Binder variants against a STAS/SEC14 domain-containing protein

The target is a STAS/SEC14 domain-containing protein from Hymenobacter.

Target sequence: MLLTLCNIRAQFAPELGLLRFQWSAAPTGRPRFQRSMSSVAQLVEQGDVAAVILDLHGLPSLGLDEQLWLAANWLSRVSVRAIEQVALVIPTDNMYNQMVVESLIRAGRHFIHYEIQFFSNAAGALDWLVGEQNPAAQLALEQEWQPCPAALPQLHD

Starting binder sequence: MTFEEALKLAELFLENYYLEKGLPLSEEDKDEFLSMYAEAASPYRDKLISPKEAVKIYIVYFKKFIAEMKRQGKIN

Predicted complex (target, then binder):
């Protein structure tokens, strides 16, 4: 199912233990970094998530305030025992955010127990987590993610 | 986290700040900051630091360090 978690678009498939999330392309209104990331943590803490796709496309520049907050509050919350695999989708045009994320992984390794792999696109991540064993499920997830709710980037005010 | 992990995190946060601002960070200035941080975090040298406490110490000494760099004219 598709979810809107403040400024985050999420796809949750509990039957697969899969959570995919990406920042919305419509930053107007009142973007709430901490609220958005806390909503993801709440979902993960329910224990129904074994595989995560963290798509970094659309993620705003992670300034010092965001980095400090993630390190202090978020990493330990999302390092739940149920998670076994995390796919990071890395945009080619944001080396700064990639370096920040890698720094947080290194600093948070005390909490990280799951396998992490890096991908250039979400299709590769889905192939790794779903498609090799269940190509029909991957196709359904890709079709659901296609621009139906995310086509609202023209929503201003 | 360990004292060593907290010190590495503080180093990475400072480096990321300078990179975001497009500012050069000398090894001498980095060592000055890390010495300040290590002194402040010294009560945790032989025990774990919570992430919140490690970040709290960082914020205090980062603000002091940046203020000094501005006073020296090394940053704006």
């Amino acid at each position: 199912m598709l979810l809107t978690l403040c400024n985050i678009r999420a796809q949750f498939a509990p039957e697969l233990g899969l959570l995919r999330f990406q920042w919305s392309a419509a930053p107007t209104g009142r973007p709430r970094f901490q609220r958005s990331m806390s909503s993801v943590a709440q979902l993960v803490e329910q224990g129904d998530v074994a595989a995560v796709i963290l798509d970094l496309h659309g993620l705003p520049s992670l300034g010092l305030d965001e980095q400090l907050w993630l390190a202090a509050n978020w990493l330990s919350r999302v390092s739940v025992r149920a998670i076994e695999q995390v796919a990071l989708v890395i945009p080619t045009d944001n080396m700064y955010n990639q370096m920040v994320v890698e720094s947080l992984i290194r600093a948070g390794r005390h909490f990280i127990h799951y396998e992490i792999q890096f991908f250039s696109n979400a299709a590769g991540a889905l192939d790794w987590l779903v498609g090799e064993q269940n190509p029909a499920a991957q196709l359904a997830l890709e079709q659901e993610w296609q621009p139906c709710p995310a086509a609202l980037p023209q929503l201003h005010d | 986290m360990t004292f060593e992990e907290a010190l590495k995190l503080a180093e990475l946060f400072l480096e990321n700040y300078y990179l975001e601002k497009g500012l050069p960070l000398s090894e001498e200035d980095k060592d000055e900051f890390l010495s300040m941080y290590a002194e402040a975090a010294s009560p945790y040298r032989d025990k774990l630091i919570s992430p919140k406490e490690a970040v709290k110490i960082y914020i205090v000494y980062f603000k002091k360090f940046i203020a000094e760099m501005k006073r020296q004219g090394k940053i704006n």

All structures and outcomes here come from computed predictions of the interface, and none has been checked by experiment.

1. What does P51I+K52W do in binder helix 3, where P51 rests against target A72 and F111, and K52 also touches A72? Predicted affinity decreases relative to the starting sequence, which remains the working design. The candidate cannot be placed reliably on the target, so its contacts are unknown. The larger side chains may crowd the surface around A72, but neither change can be blamed alone.

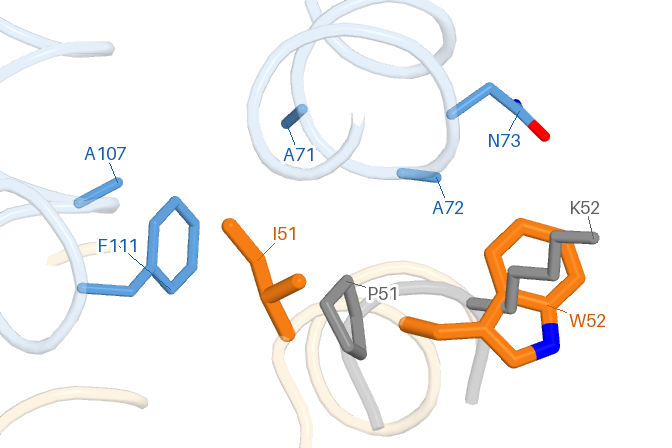
P51I+K52W near target A71, A72, N73, A107 and F111, with old side chains in gray, new ones in orange and target residues in blue. Throughout, dashed lines are the polar contacts of just the one model drawn; the text goes by what most predictions agree on, which may be fewer bonds.

2. Y17, in binder helix 1, only grazes target L64; how does Y17L fare? The modelled interface deteriorates, and no dependable binding arrangement emerges. So faint a contact does not explain the result, though the tyrosine might help support the binder's own fold.

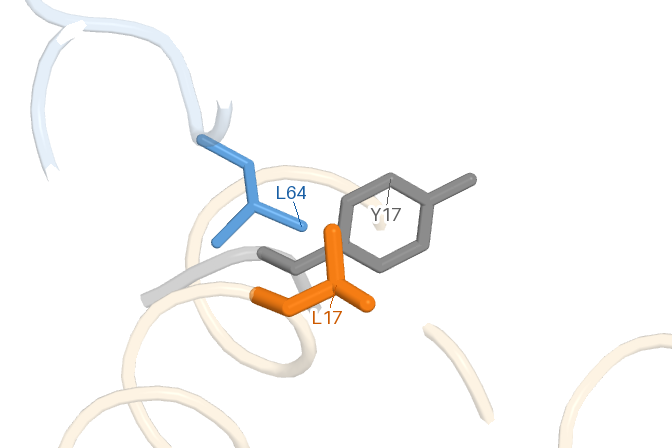
Y17L beside target L64.

3. What follows from E5Q+N16W in binder helix 1, where E5 brushes target R109 and H110, and N16 lies against target Q67 and hydrogen-bonds to it? Predicted affinity decreases, and the binder's position becomes uncertain. A bulky tryptophan probably cannot reproduce the polar contact of a small amide, although this candidate does not separate that effect from the loss of charge at position 5.

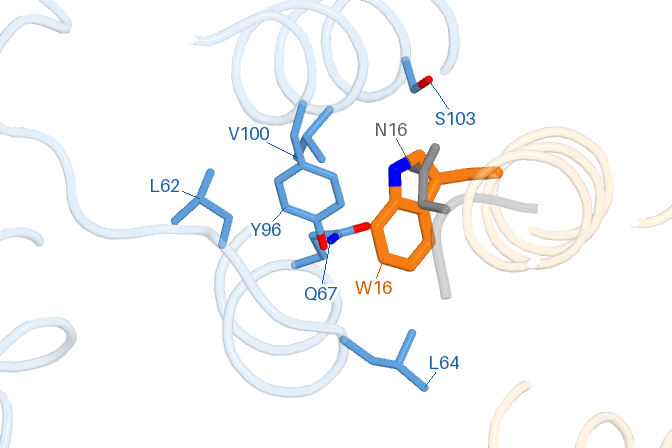
N16W among target L62, L64, Q67, Y96, V100 and S103.

4. How does the interface respond to F62D, which replaces a ring in binder helix 3 that sits against target L64? The modelled interface deteriorates. No trustworthy placement is available to inspect, but a short, charged aspartate is likely a poor partner for leucine, which offers nothing to compensate for stripping water from the charge.

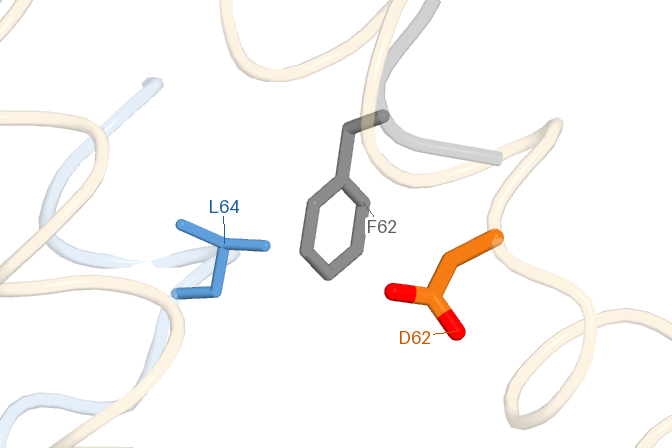
F62D near target L64, with the candidate laid onto the working design's pose.

5. With binder N16 hydrogen-bonded to target Q67 and binder K52 touching target A72, what comes of N16V+K52L? The result is a decrease in predicted affinity, with the binding geometry left unresolved. Valine is close to asparagine in size, but its side chain cannot form hydrogen bonds. That is a plausible cost, though the change at position 52 may contribute too.

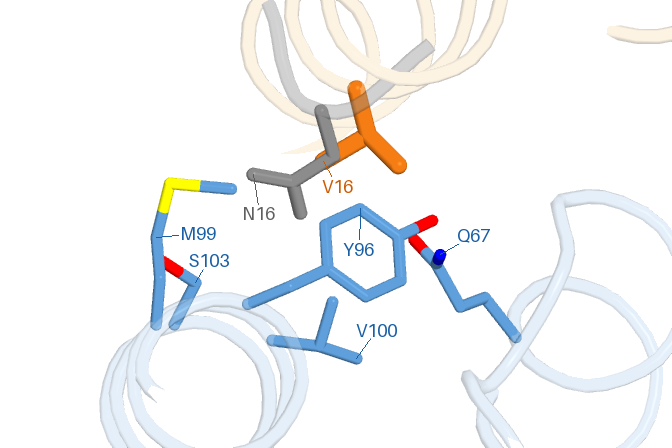
N16V with target Q67, Y96, M99, V100 and S103.

6. What about F62V, which offers target L64 a small hydrophobic partner in place of the binder's phenylalanine? Predicted affinity decreases, and the candidate finds no convincing position on the target. Taken with F62D, this suggests that being nonpolar is not enough at position 62: the side chain probably also needs the reach to cover L64.

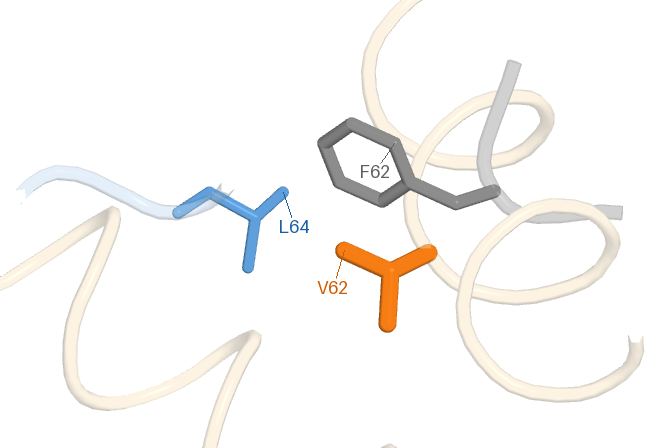
F62V next to target L64.

7. Y58, in binder helix 3, lies against target L64 and L68; what happens when Y58F removes its hydroxyl? The modelled interface improves greatly, and this candidate becomes the working design. F58 touches the same leucines, so the gain does not come from a new partner for the ring. A likely explanation is that the hydroxyl sits unfavorably in these hydrophobic surroundings, and phenylalanine keeps the packing without the cost of burying a polar group.

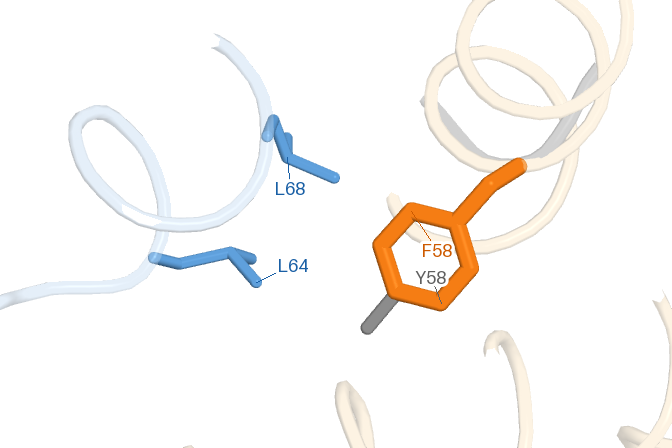
Y58F against target L64 and L68.

8. What is the effect of F13Y+F62G, given that F13 in binder helix 1 meets target L64, Q67 and L68, while binder F62 also meets L64? Predicted affinity decreases sharply, and the modelled complex is too uncertain to yield contacts. Tyrosine brings a hydroxyl toward a largely hydrophobic patch, while glycine removes a packing side chain and tends to destabilize helices. Either or both could account for the loss.

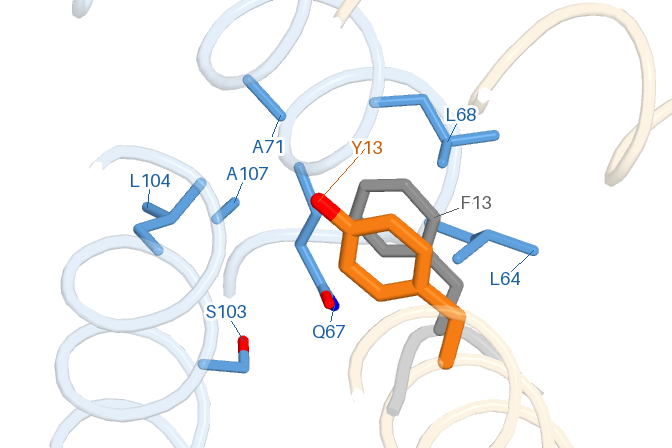
F13Y among target L64, Q67, L68, A71, S103, L104 and A107.

9. In the working design, binder N16 hydrogen-bonds to target Q67 and S103; how does N16Y compare? The modelled interface deteriorates badly. Y16 lies against target Y96, M99 and V100 and hydrogen-bonds to S103 and the backbone of M99, but the bond to Q67 is gone. Elsewhere, binder L48 gains contact with target H110 and binder V55 with target A71, while binder L19, E20 and K52 lose their contacts with target M99, Y96 and A72, respectively. The large ring appears to make its own contacts at the expense of the surrounding fit.

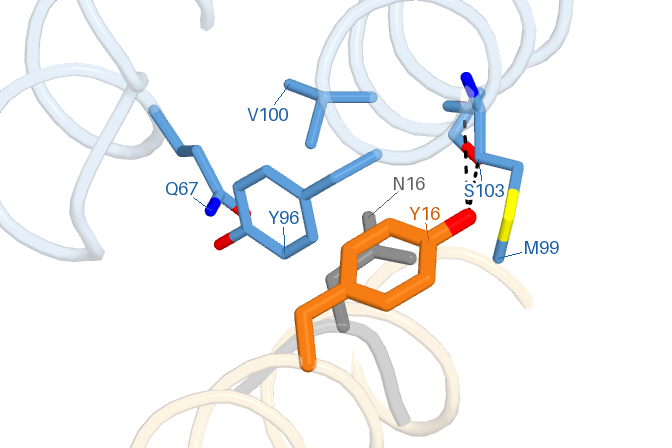
N16Y with target Q67, Y96, M99, V100 and S103.

10. What does K8E+F13L do in binder helix 1, where K8 only skims target R106 and F13 contacts target L64, Q67 and L68? Predicted affinity increases, and both changes join Y58F in the working design. E8 forms a salt bridge with R106, and L13 keeps the partners of the old ring. Binder L9 also gains contact with target A71, and binder N16 with target V100. The charge reversal plausibly turns repulsion into attraction, and leucine may let the helix settle more snugly, but their separate contributions are unknown.

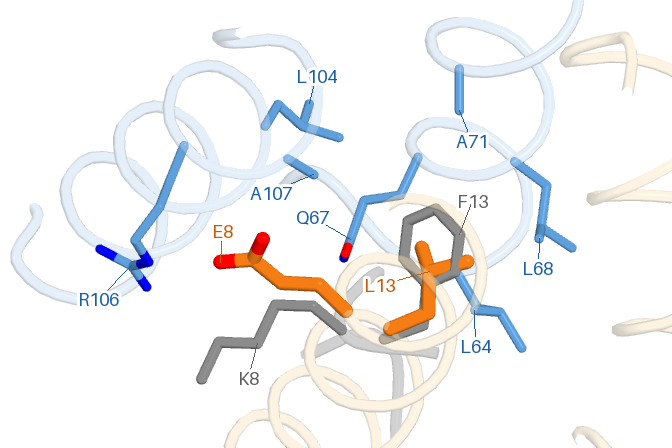
K8E+F13L with target L64, Q67, L68, A71, L104, R106 and A107.

11. Binder N16 now touches target V100 as well as hydrogen-bonding to target Q67 and S103; where does N16F lead? There is a large decrease in predicted affinity. F16 rests against target M99, V100 and S103, but its ring cannot make the amide's hydrogen bonds. Binder Y17 loses contact with target L64, binder L19 with target M99, and binder K52 gives up a hydrogen bond to target N73. As with tyrosine, aromatic packing seems a poor trade for a compact polar fit.

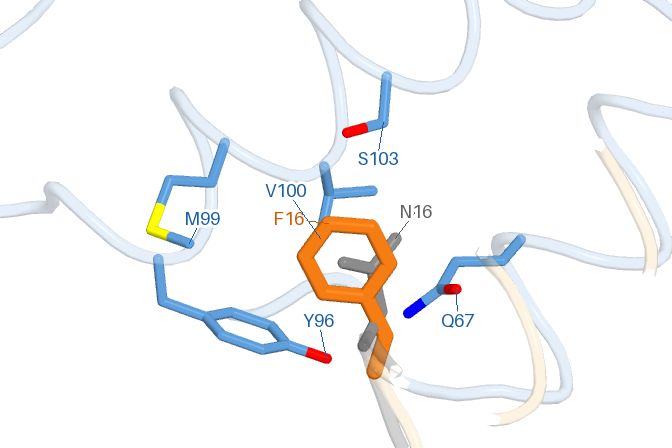
N16F beside target Q67, Y96, M99, V100 and S103.

12. How does N16Y+K52M fare, when binder N16 engages target Q67, V100 and S103, and binder K52 touches target A72 and hydrogen-bonds to target N73? The modelled interface deteriorates severely, leaving no reliable picture of the complex. N16Y is the likelier cause, since it is harmful alone in candidate 9. Methionine also lacks the amino group that lysine can offer N73, which may add to the loss.

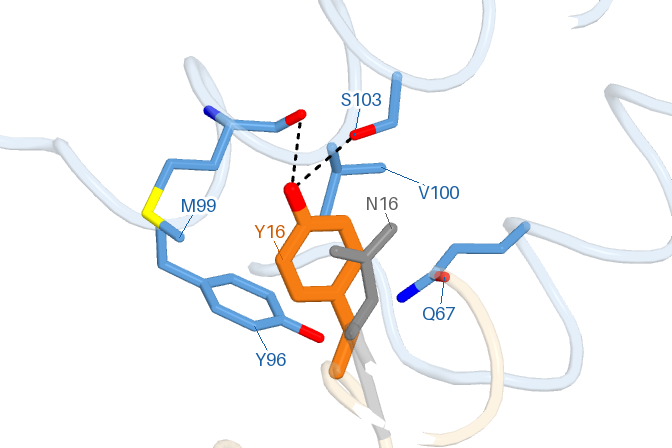
N16Y near target Q67, Y96, M99, V100 and S103.

13. L12, in binder helix 1, leans on target S103 and R106; what happens when L12V shortens it? The modelled interface improves, so the change is carried into the working design. V12 touches target S103 and A107. Other contacts appear as well: binder M1 with target H110, binder E8 with target A107, and close packing of binder N16 against target Q67. Although valine generally favors helices less than leucine does, its smaller size may let this helix lie closer along the target.

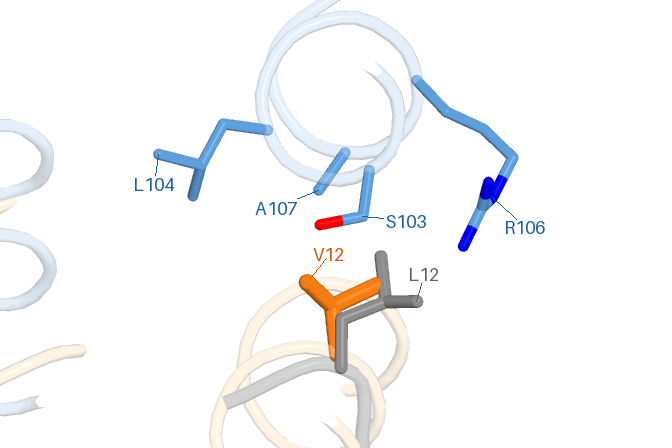
L12V with target S103, L104, R106 and A107.

14. What comes of L25V+K64E, when neither L25 in a binder loop nor K64 in binder helix 3 keeps a consistent contact with the target? Predicted affinity is essentially unchanged, and the working design stays as it is. V25 and E64 make no lasting contact either, which probably explains why even a charge reversal matters so little here.

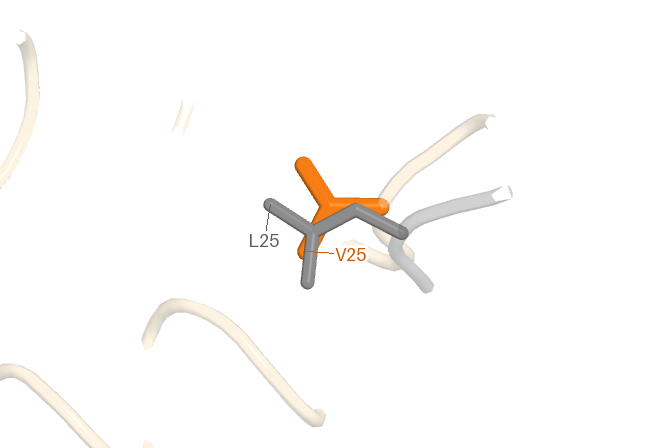
L25V, with no target residue near enough to be drawn.

15. Binder L13 touches target L64, Q67 and L68, and binder F62 touches L64; what does L13V+F62K do? Predicted affinity decreases. V13 retains only L68, and K62 scarcely reaches L64. Both changes withdraw hydrophobic cover from target L64, a likely reason for the decline, though the share of each cannot be told.

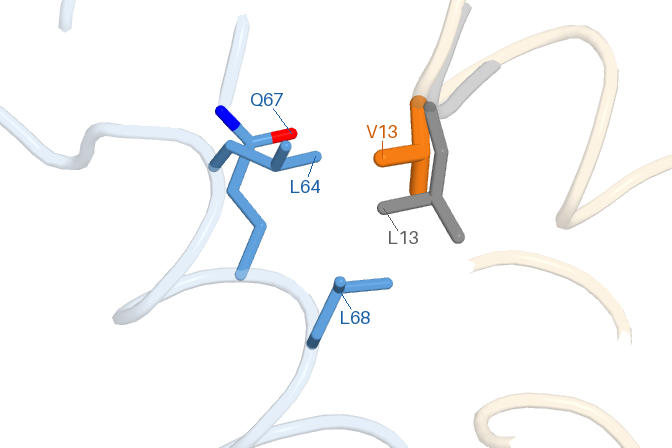
L13V near target L64, Q67 and L68.

16. E5, in binder helix 1, rests against target H110; what is the effect of E5Q alone? The modelled interface holds about level, and the change is not kept. Q5 still touches H110, suggesting that this contact does not need a negative charge. The result also points toward N16W as the problem in candidate 3, although the surrounding sequence differs.

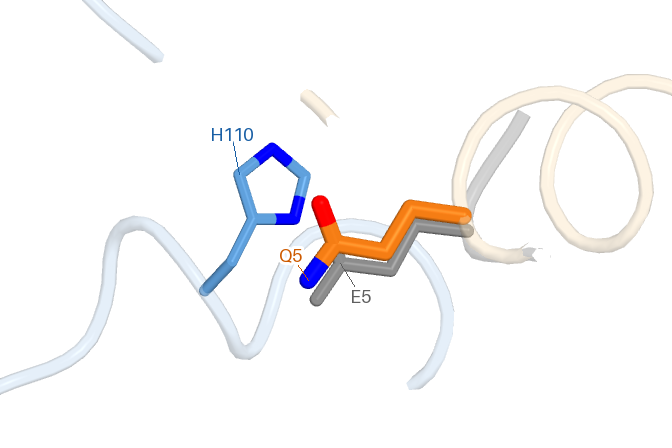
E5Q beside target H110.

The best design overall is candidate 13, which carries K8E+L12V+F13L+Y58F. Its interface is modelled with confidence, and its predicted affinity is far higher than that of the starting binder.

Final binder sequence: MTFEEALELAEVLLENYYLEKGLPLSEEDKDEFLSMYAEAASPYRDKLISPKEAVKIFIVYFKKFIAEMKRQGKIN

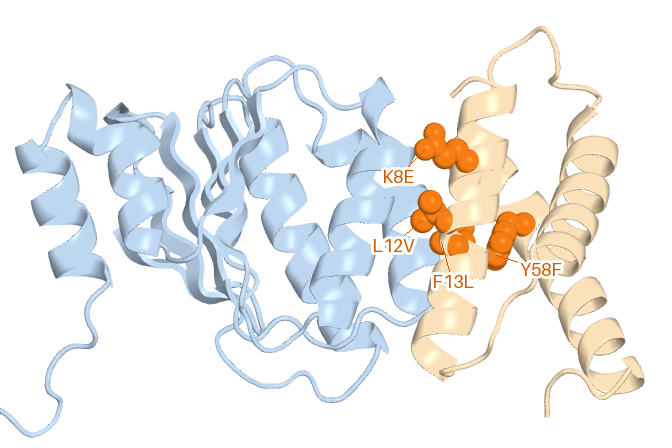
The whole final complex, with the target in pale blue, the binder in pale orange and the side chains that differ from the start as orange spheres.

The predictions favor a binder that covers target L64 and L68 with sizable hydrophobic side chains, supplied here by binder L13, V55, F58, I59 and F62. Phenylalanine in place of tyrosine at position 58 is the clearest single gain, and every candidate that replaces F62 fares worse. Further along this face, binder P51 and K52 meet target A72, with P51 also reaching target F111 and K52 hydrogen-bonding to target N73. Keeping them is the cautious choice, since they are altered only in combinations.

Along binder helix 1, the predictions favor a compact, polar asparagine at position 16, bonded to target Q67 and S103, and a small hydrophobic valine at position 12 against target S103 and A107. Glutamate at position 8, favored together with L13, forms salt bridges with target R106 and R109 in the final model. Binder L9 adds packing against target A71 and A107, and binder L19 and E20 meet target Y96, while position 5 accepts either glutamate or glutamine. The changes to avoid, on these predictions, are aromatic bulk at position 16, a ring hydroxyl at position 58, and small or charged replacements that leave target L64 uncovered.